The target is a toxin from Alphaproteobacteria.

Target sequence: MNYRLSAKAEADLIQIYIDGVQDFGVAQAETYQDKIDQTIELIAENPEMARLRDEITPPVRIHPVHAHVIIYLVDDNRMVRILRVRHGRENWPENPIG

Starting minibinder: MSVAMRRRRLRGTLRAIRISRRKLRKQLKAAKLKATRKKIRKKLRRLRLARRVARAQLRALPGGGGEEEEEEEDEDEEEEED

The two are predicted to dock like this:
């Protein structure tokens, strides 16, 4: 199991948590975060489960989790690099890494 | 969302975080199992980071966040393990 979060992805997760606390309370925010963590671990075990989207610049892989999308790449060493975690309603395809 | 609404939401978030940190610290002192303590520490670390970010966001709003900095001098705050 091998993955790394970018600094922007870490900031995304913190903001998602803050928004969740504001909207639903700490307990629900923790549950949502656990689901994201589980999904990232699934991606790390199956790095190519999502196809590489060559139509996006730069090309990235996308995996949904509830209202968000996990934007990631796999490097030459099979390391999963989580680049961003963005809301699905954002225009992330135009600038996925942001 | 207006600046006033953003300030109000951030203050509410910080209050909720403070309450949760106090409860988790008490639970950590009472917890005996290593796995239970690890879960509580993970939650405390996440709350600590969220508090830092929310405080910074409040300070960045027009008009600043001076009143919220005074509330951070809560005497219940203790050093936490990572």

Every structure and every shift in binding described here comes from computation, not experiment.

## Trial 1

Problem: What follows from the binder changes Thr13→Gly in helix 1 and Arg46→Lys, Leu47→Arg and Val53→Asn in helix 2?

Solution: Predicted affinity falls, so the starting design remains the current lead. Gly13 loses the hydrogen bond to target Gln22, Lys46 keeps only a salt bridge to target Asp37, and Asn53 leaves target Ile18. Arg47 pairs with target Glu30, apparently too little compensation.

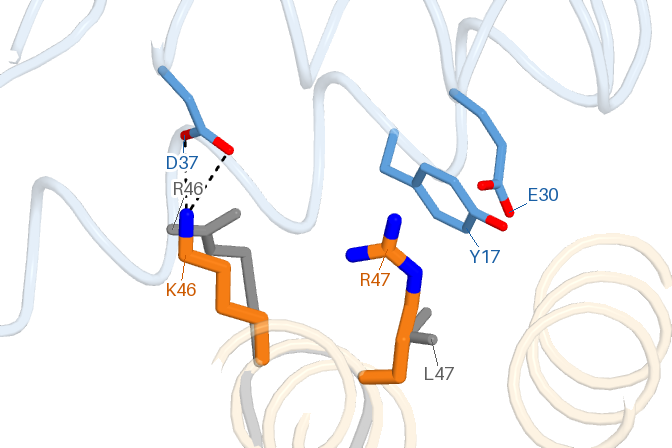
Arg46→Lys and Leu47→Arg near target Tyr17, Glu30 and Asp37, with the old binder laid onto the new pose (old side chains gray, new orange, target blue). The close-ups each come from a single predicted structure, whose polar contacts are dashed; the description keeps to bonds found in a majority of the models.

## Trial 2

Problem: How does Ala16→Met in binder helix 1 fare?

Solution: Predicted affinity rises, and Met16 joins the current lead. Alanine only grazes target Val21 and Val26, whereas methionine rests against Val21, probably burying more nonpolar surface.

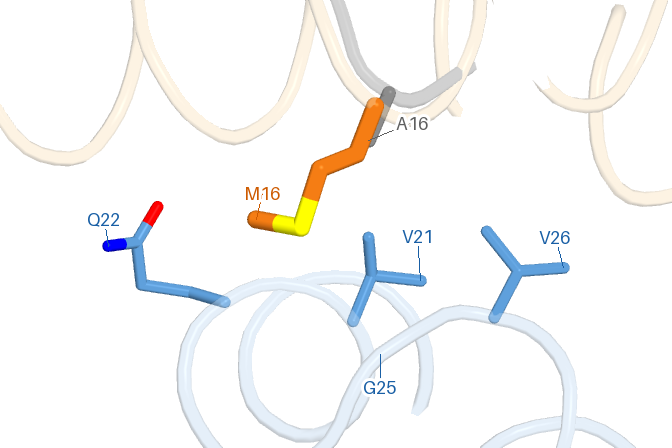
Ala16→Met beside target Val21 and Val26.

## Trial 3

Problem: What does Arg9→Thr do in binder helix 1?

Solution: Predicted affinity holds steady, and Arg9 stays. A salt bridge to target Asp23 gives way to contact with target Gln22, suggesting that this charge pair is dispensable.

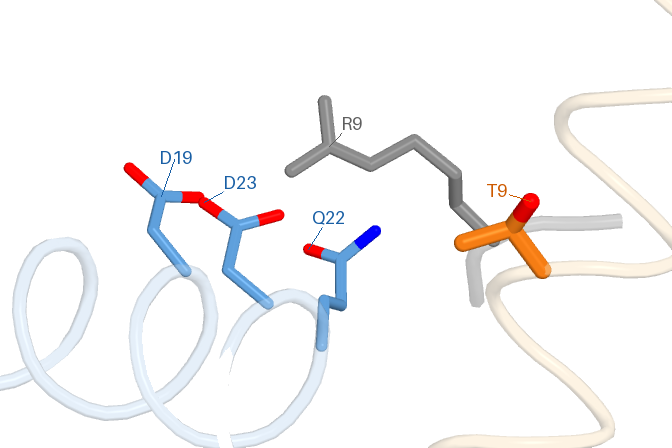
Arg9→Thr near target Gln22 and Asp23.

## Trial 4

Problem: What happens with Ser20→Ala in binder helix 1 plus Leu47→Tyr, Leu49→Lys and Ala54→Arg in helix 2?

Solution: The set is expected to hurt badly and is discarded. In the current lead, these positions lie by the target's Ile14, Tyr17, Ile18 and Val26. Added bulk and charge may suit that greasy surface poorly, but the variant cannot be placed reliably, leaving the cause uncertain.

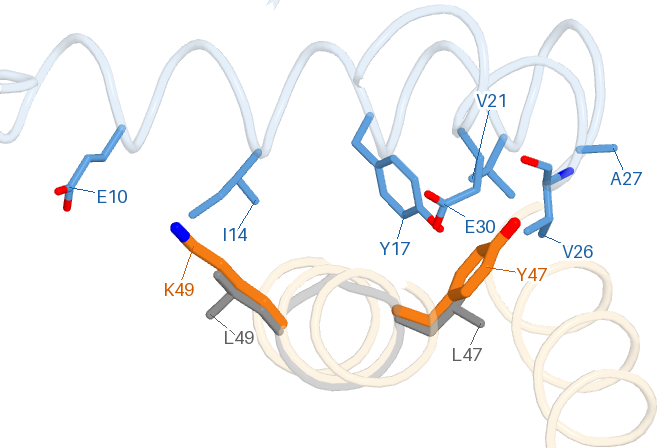
Leu47→Tyr and Leu49→Lys laid onto the earlier pose, near target Ile14, Tyr17 and Val26.

## Trial 5

Problem: How does Met16→Asn in binder helix 1 compare?

Solution: It is inferior by the score, so Met16 stays. Short, polar asparagine only brushes target Val21, as alanine did. Nonpolar reach seems to matter here.

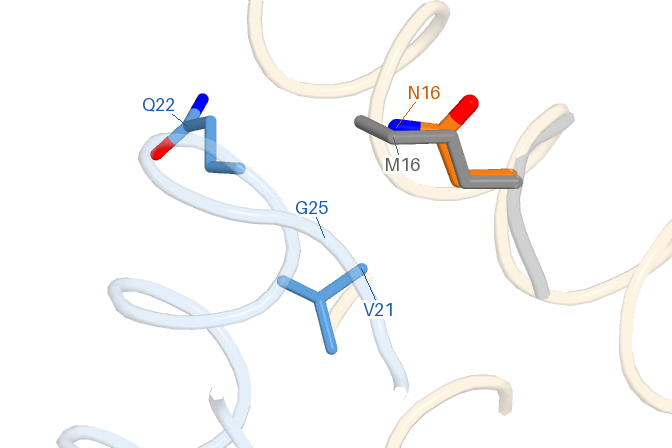
Met16→Asn beside target Val21.

## Trial 6

Problem: What is the effect of Ser20→His in binder helix 1?

Solution: This change is expected to help and enters the current lead. Both residues lie against target Val26, while binder Lys43 loosens from target Glu30 and binder Arg46 loses target Asp37. The ring may cover Val26 better, but the contacts do not explain the gain.

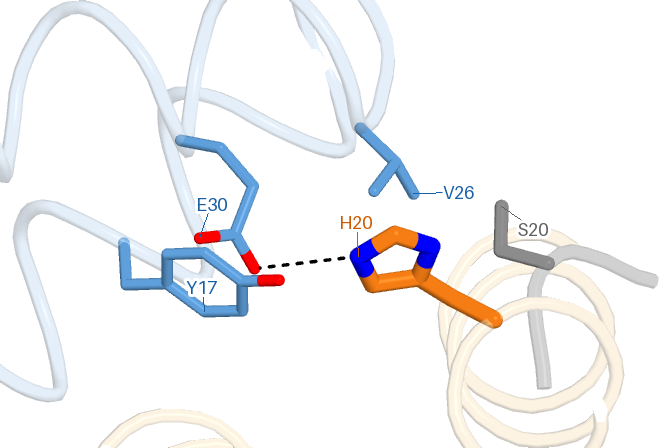
Ser20→His near target Tyr17, Val26 and Glu30.

## Trial 7

Problem: What comes of Thr13→His in binder helix 1?

Solution: Predicted affinity falls steeply, and Thr13 stays. Threonine nestles against target Val21 and Gln22, hydrogen-bonding to the latter. A ring may be too large here, though no dependable pose emerges to confirm it.

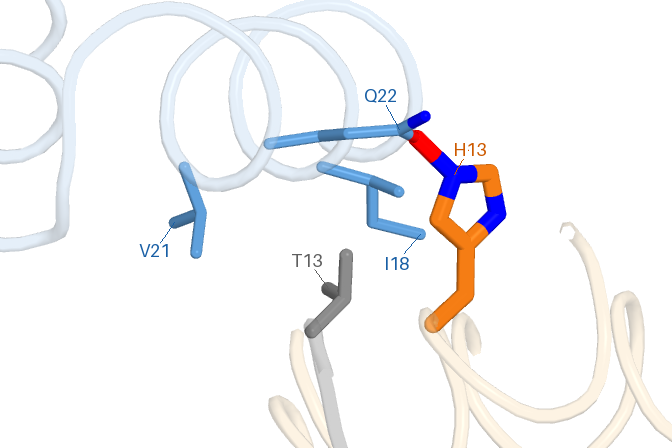
Thr13→His near target Ile18, Val21 and Gln22.

## Trial 8

Problem: How does Arg46→Asn in binder helix 2 affect the prediction?

Solution: The variant is far inferior by the score and is dropped. Arginine lies along target Tyr17 and Gln33 and pairs with Glu30. Asparagine makes no lasting contact, and binder Ala50 also slips off target Ile18. Lost reach or lost charge could be responsible.

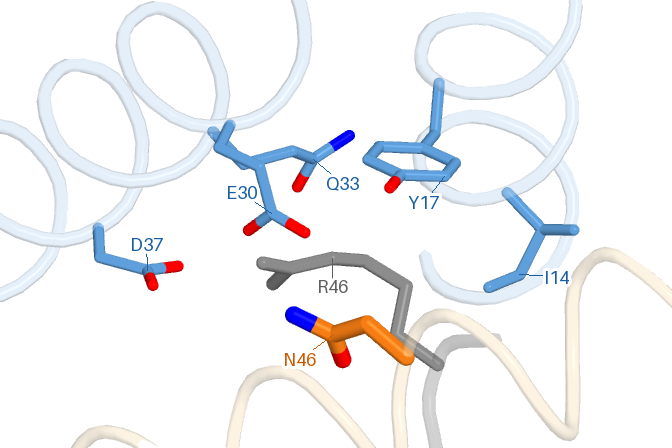
Arg46→Asn near target Tyr17, Glu30 and Gln33.

## Trial 9

Problem: What results from Arg9→Met in binder helix 1 with Lys43→Arg, Val53→Tyr and Gln57→Leu in helix 2?

Solution: Predicted affinity falls sharply, and none is kept. Arg43 gains salt bridges to target Glu30 and Asp34, and Tyr53 hydrogen-bonds to target Gln15. However, Leu57 loses its own bond to Gln15, Met9 gives up target Asp23, and binder Thr13 leaves target Val21. The contacts do not explain so large a drop.

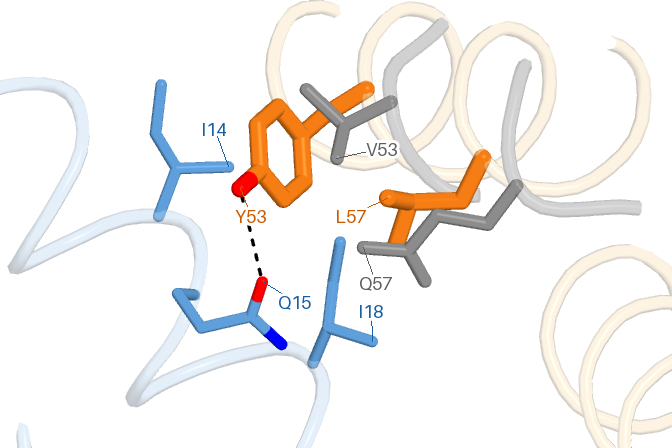
Val53→Tyr and Gln57→Leu near target Ile14, Gln15 and Ile18.

## Trial 10

Problem: How do Lys42→Leu, Lys43→Asn, Arg46→Lys and Ala50→Val fare together in binder helix 2?

Solution: They are expected to hurt greatly and are set aside. No trustworthy pose is found. The set removes positive charges near target Glu30 and Asp37 and enlarges the residue against target Tyr17 and Ile18, so lost attraction and crowding are both plausible.

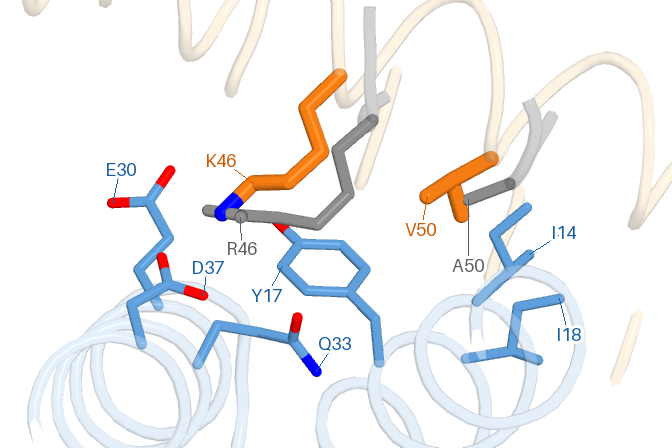
Ala50→Val and Arg46→Lys near target Tyr17, Ile18 and Glu30.

## Trial 11

Problem: What does Arg8→Met do in binder helix 1?

Solution: The variant is level by the score and is not adopted. Neither side chain engages the target consistently, which probably explains the tie.

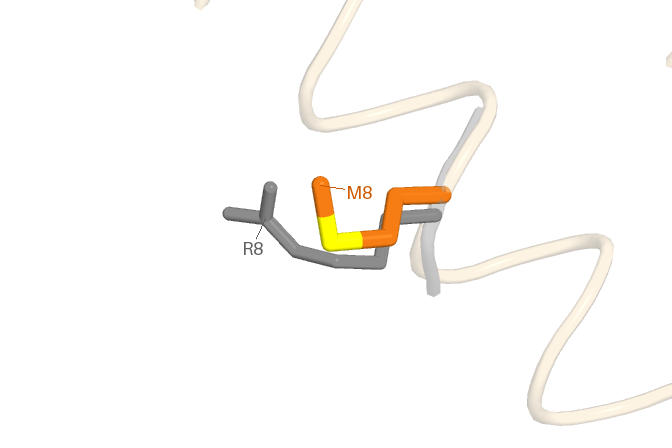
Arg8→Met, with no target residue close enough to be drawn.

## Trial 12

Problem: What follows from Arg46→Leu in binder helix 2?

Solution: Predicted affinity is about unchanged, and Arg46 stays. Leucine preserves the packing on target Tyr17 and Gln33, while binder Lys43 takes over the salt bridge to target Glu30. Position 46 apparently can do without charge if it still covers that surface.

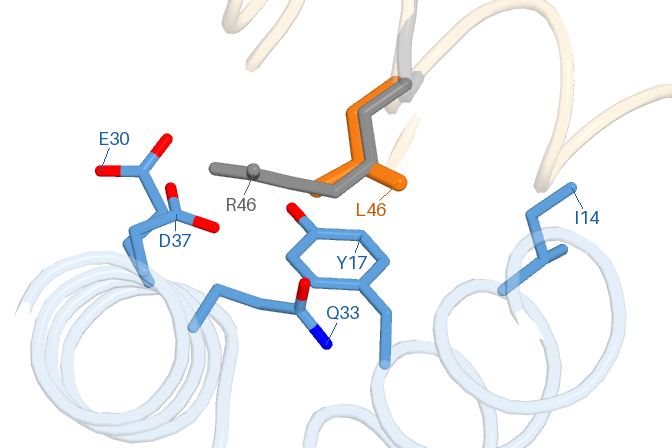
Arg46→Leu near target Tyr17, Glu30 and Gln33.

## Trial 13

Problem: How does Arg46→Ala in binder helix 2 compare?

Solution: Predicted affinity falls a long way, and the change is rejected. Binder Lys43 again pairs with target Glu30, but alanine scarcely reaches target Tyr17, and binder Ala50 loses target Ile18. Alongside the leucine and asparagine results, this points to packing as the main job of position 46.

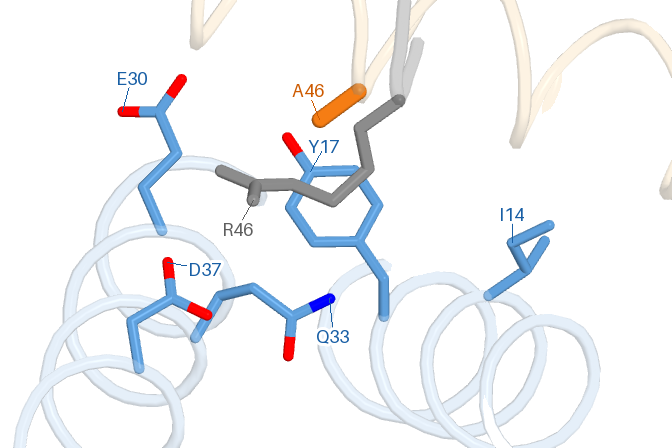
Arg46→Ala near target Tyr17, Glu30 and Gln33.

## Trial 14

Problem: What happens with Leu47→Gly, Leu49→Arg and Ala54→Leu in binder helix 2, plus Gly65→Ala in a loop?

Solution: The variant is superior by the score and becomes the current lead. Arg49 keeps contact with target Ile14 and adds a salt bridge to Glu10, while Leu54 settles onto target Ile18. Gly47 largely vacates target Tyr17, binder Ile17 now meets that ring and target Val21, and Ala65 stays clear. The binder's links to target Asp23 and Gln15 disappear. No single change can be credited.

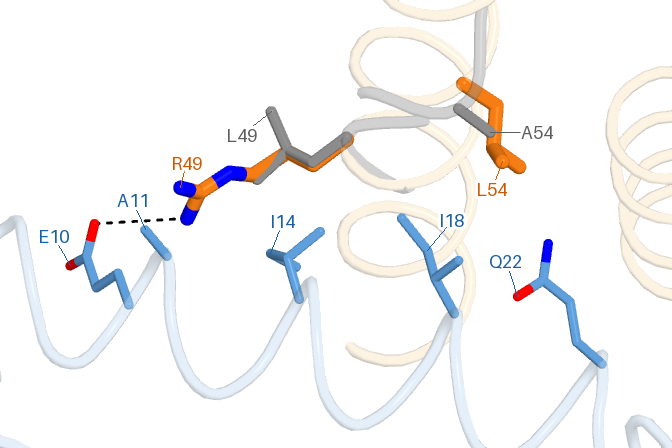
Leu49→Arg and Ala54→Leu near target Glu10, Ile14 and Ile18.

## Trial 15

Problem: What is the effect of Arg46→Lys, Arg49→Trp, Val53→Phe and Leu54→Asn in binder helix 2?

Solution: Together they are expected to hurt severely, so the current lead stands. The binding pose is too uncertain to read. Large rings may crowd target Ile14 and Ile18, tryptophan cannot form the salt bridge to target Glu10, and asparagine is a poor partner for Ile18.

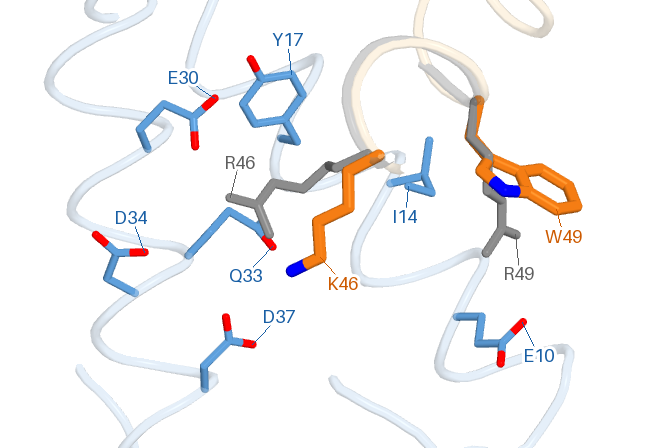
Arg46→Lys and Arg49→Trp laid onto the earlier pose, near target Glu10, Ile14, Tyr17 and Glu30.

## Trial 16

Problem: How does Thr13→His in binder helix 1 fare in the current lead?

Solution: Predicted affinity falls, less steeply than before, and Thr13 remains. Histidine touches target Gln22 without the hydrogen bond, and both it and binder Met16 lose target Val21. This supports the idea that the site favors a compact side chain.

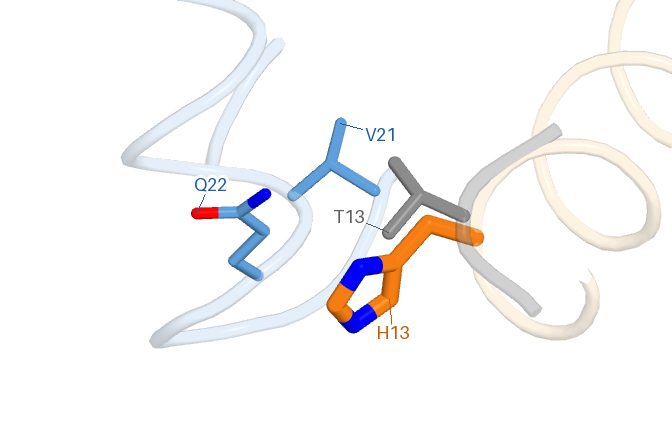
Thr13→His beside target Val21 and Gln22.

## Trial 17

Problem: What comes of His20→Ser and Gln27→Glu in binder helix 1, Arg49→Leu in helix 2 and Glu69→Asp in a loop?

Solution: The set is expected to make little difference and is not kept. Ser20 still touches target Val26 but lacks the hydrogen bond that His20 now makes to target Glu30. Leu49 retains target Ile14 but loses Glu10. Binder Arg45 picks up Glu10 and binder Arg46 gains target Asp37, perhaps compensating. Positions 27 and 69 stay off the interface.

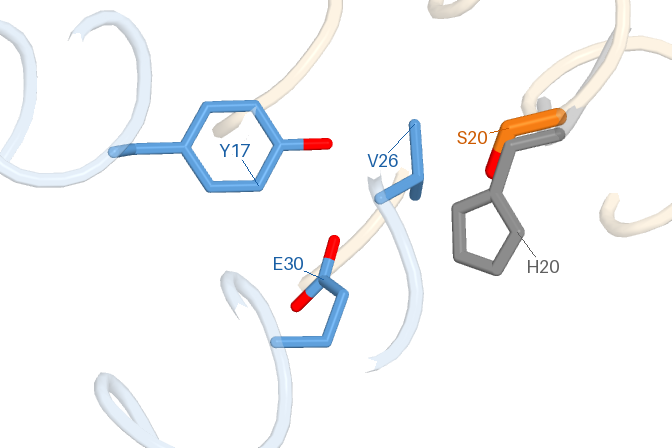
His20→Ser near target Tyr17, Val26 and Glu30.

## The final design

The best design comes from trial 14 and is far superior to the start by the score, with a confidently modelled interface. It carries Ala16→Met, Ser20→His, Leu47→Gly, Leu49→Arg, Ala54→Leu and Gly65→Ala.

Final sequence: MSVAMRRRRLRGTLRMIRIHRRKLRKQLKAAKLKATRKKIRKKLRRGRRARRVLRAQLRALPGGAGEEEEEEEDEDEEEEED

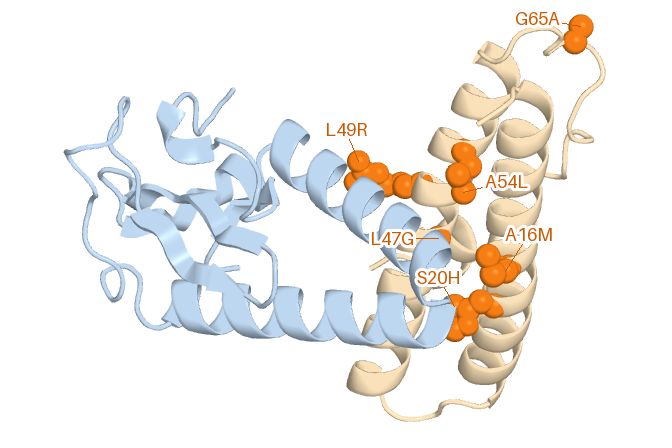
The final complex, with the target pale blue, the binder pale orange and side chains that differ from the start as orange spheres.

The predictions favor covering the target's Ile14, Tyr17, Ile18, Val21 and Val26 with well-fitted side chains. In binder helix 1, that means compact, hydrogen-bonding threonine at 13 and long, nonpolar methionine at 16, with Ile17 alongside. Histidine at 20 helps on its own, though serine is tolerated amid other changes.

In binder helix 2, position 46 needs enough hydrocarbon to lie on target Tyr17 and Gln33, which arginine and leucine both supply. Ala50, Val53 and Leu54 cover target Ile18, while Lys42, Lys43 and Arg49 meet the target's acidic Asp37, Asp34 and Glu10. None of these six is tested alone.

The predictions argue against histidine at binder position 13 and against alanine or asparagine at 16 or 46. Lysine at 46 and aromatic rings at 53 appear only in losing combinations, so they are suspect without being shown to cause the loss. New salt bridges are no guarantee of a predicted gain.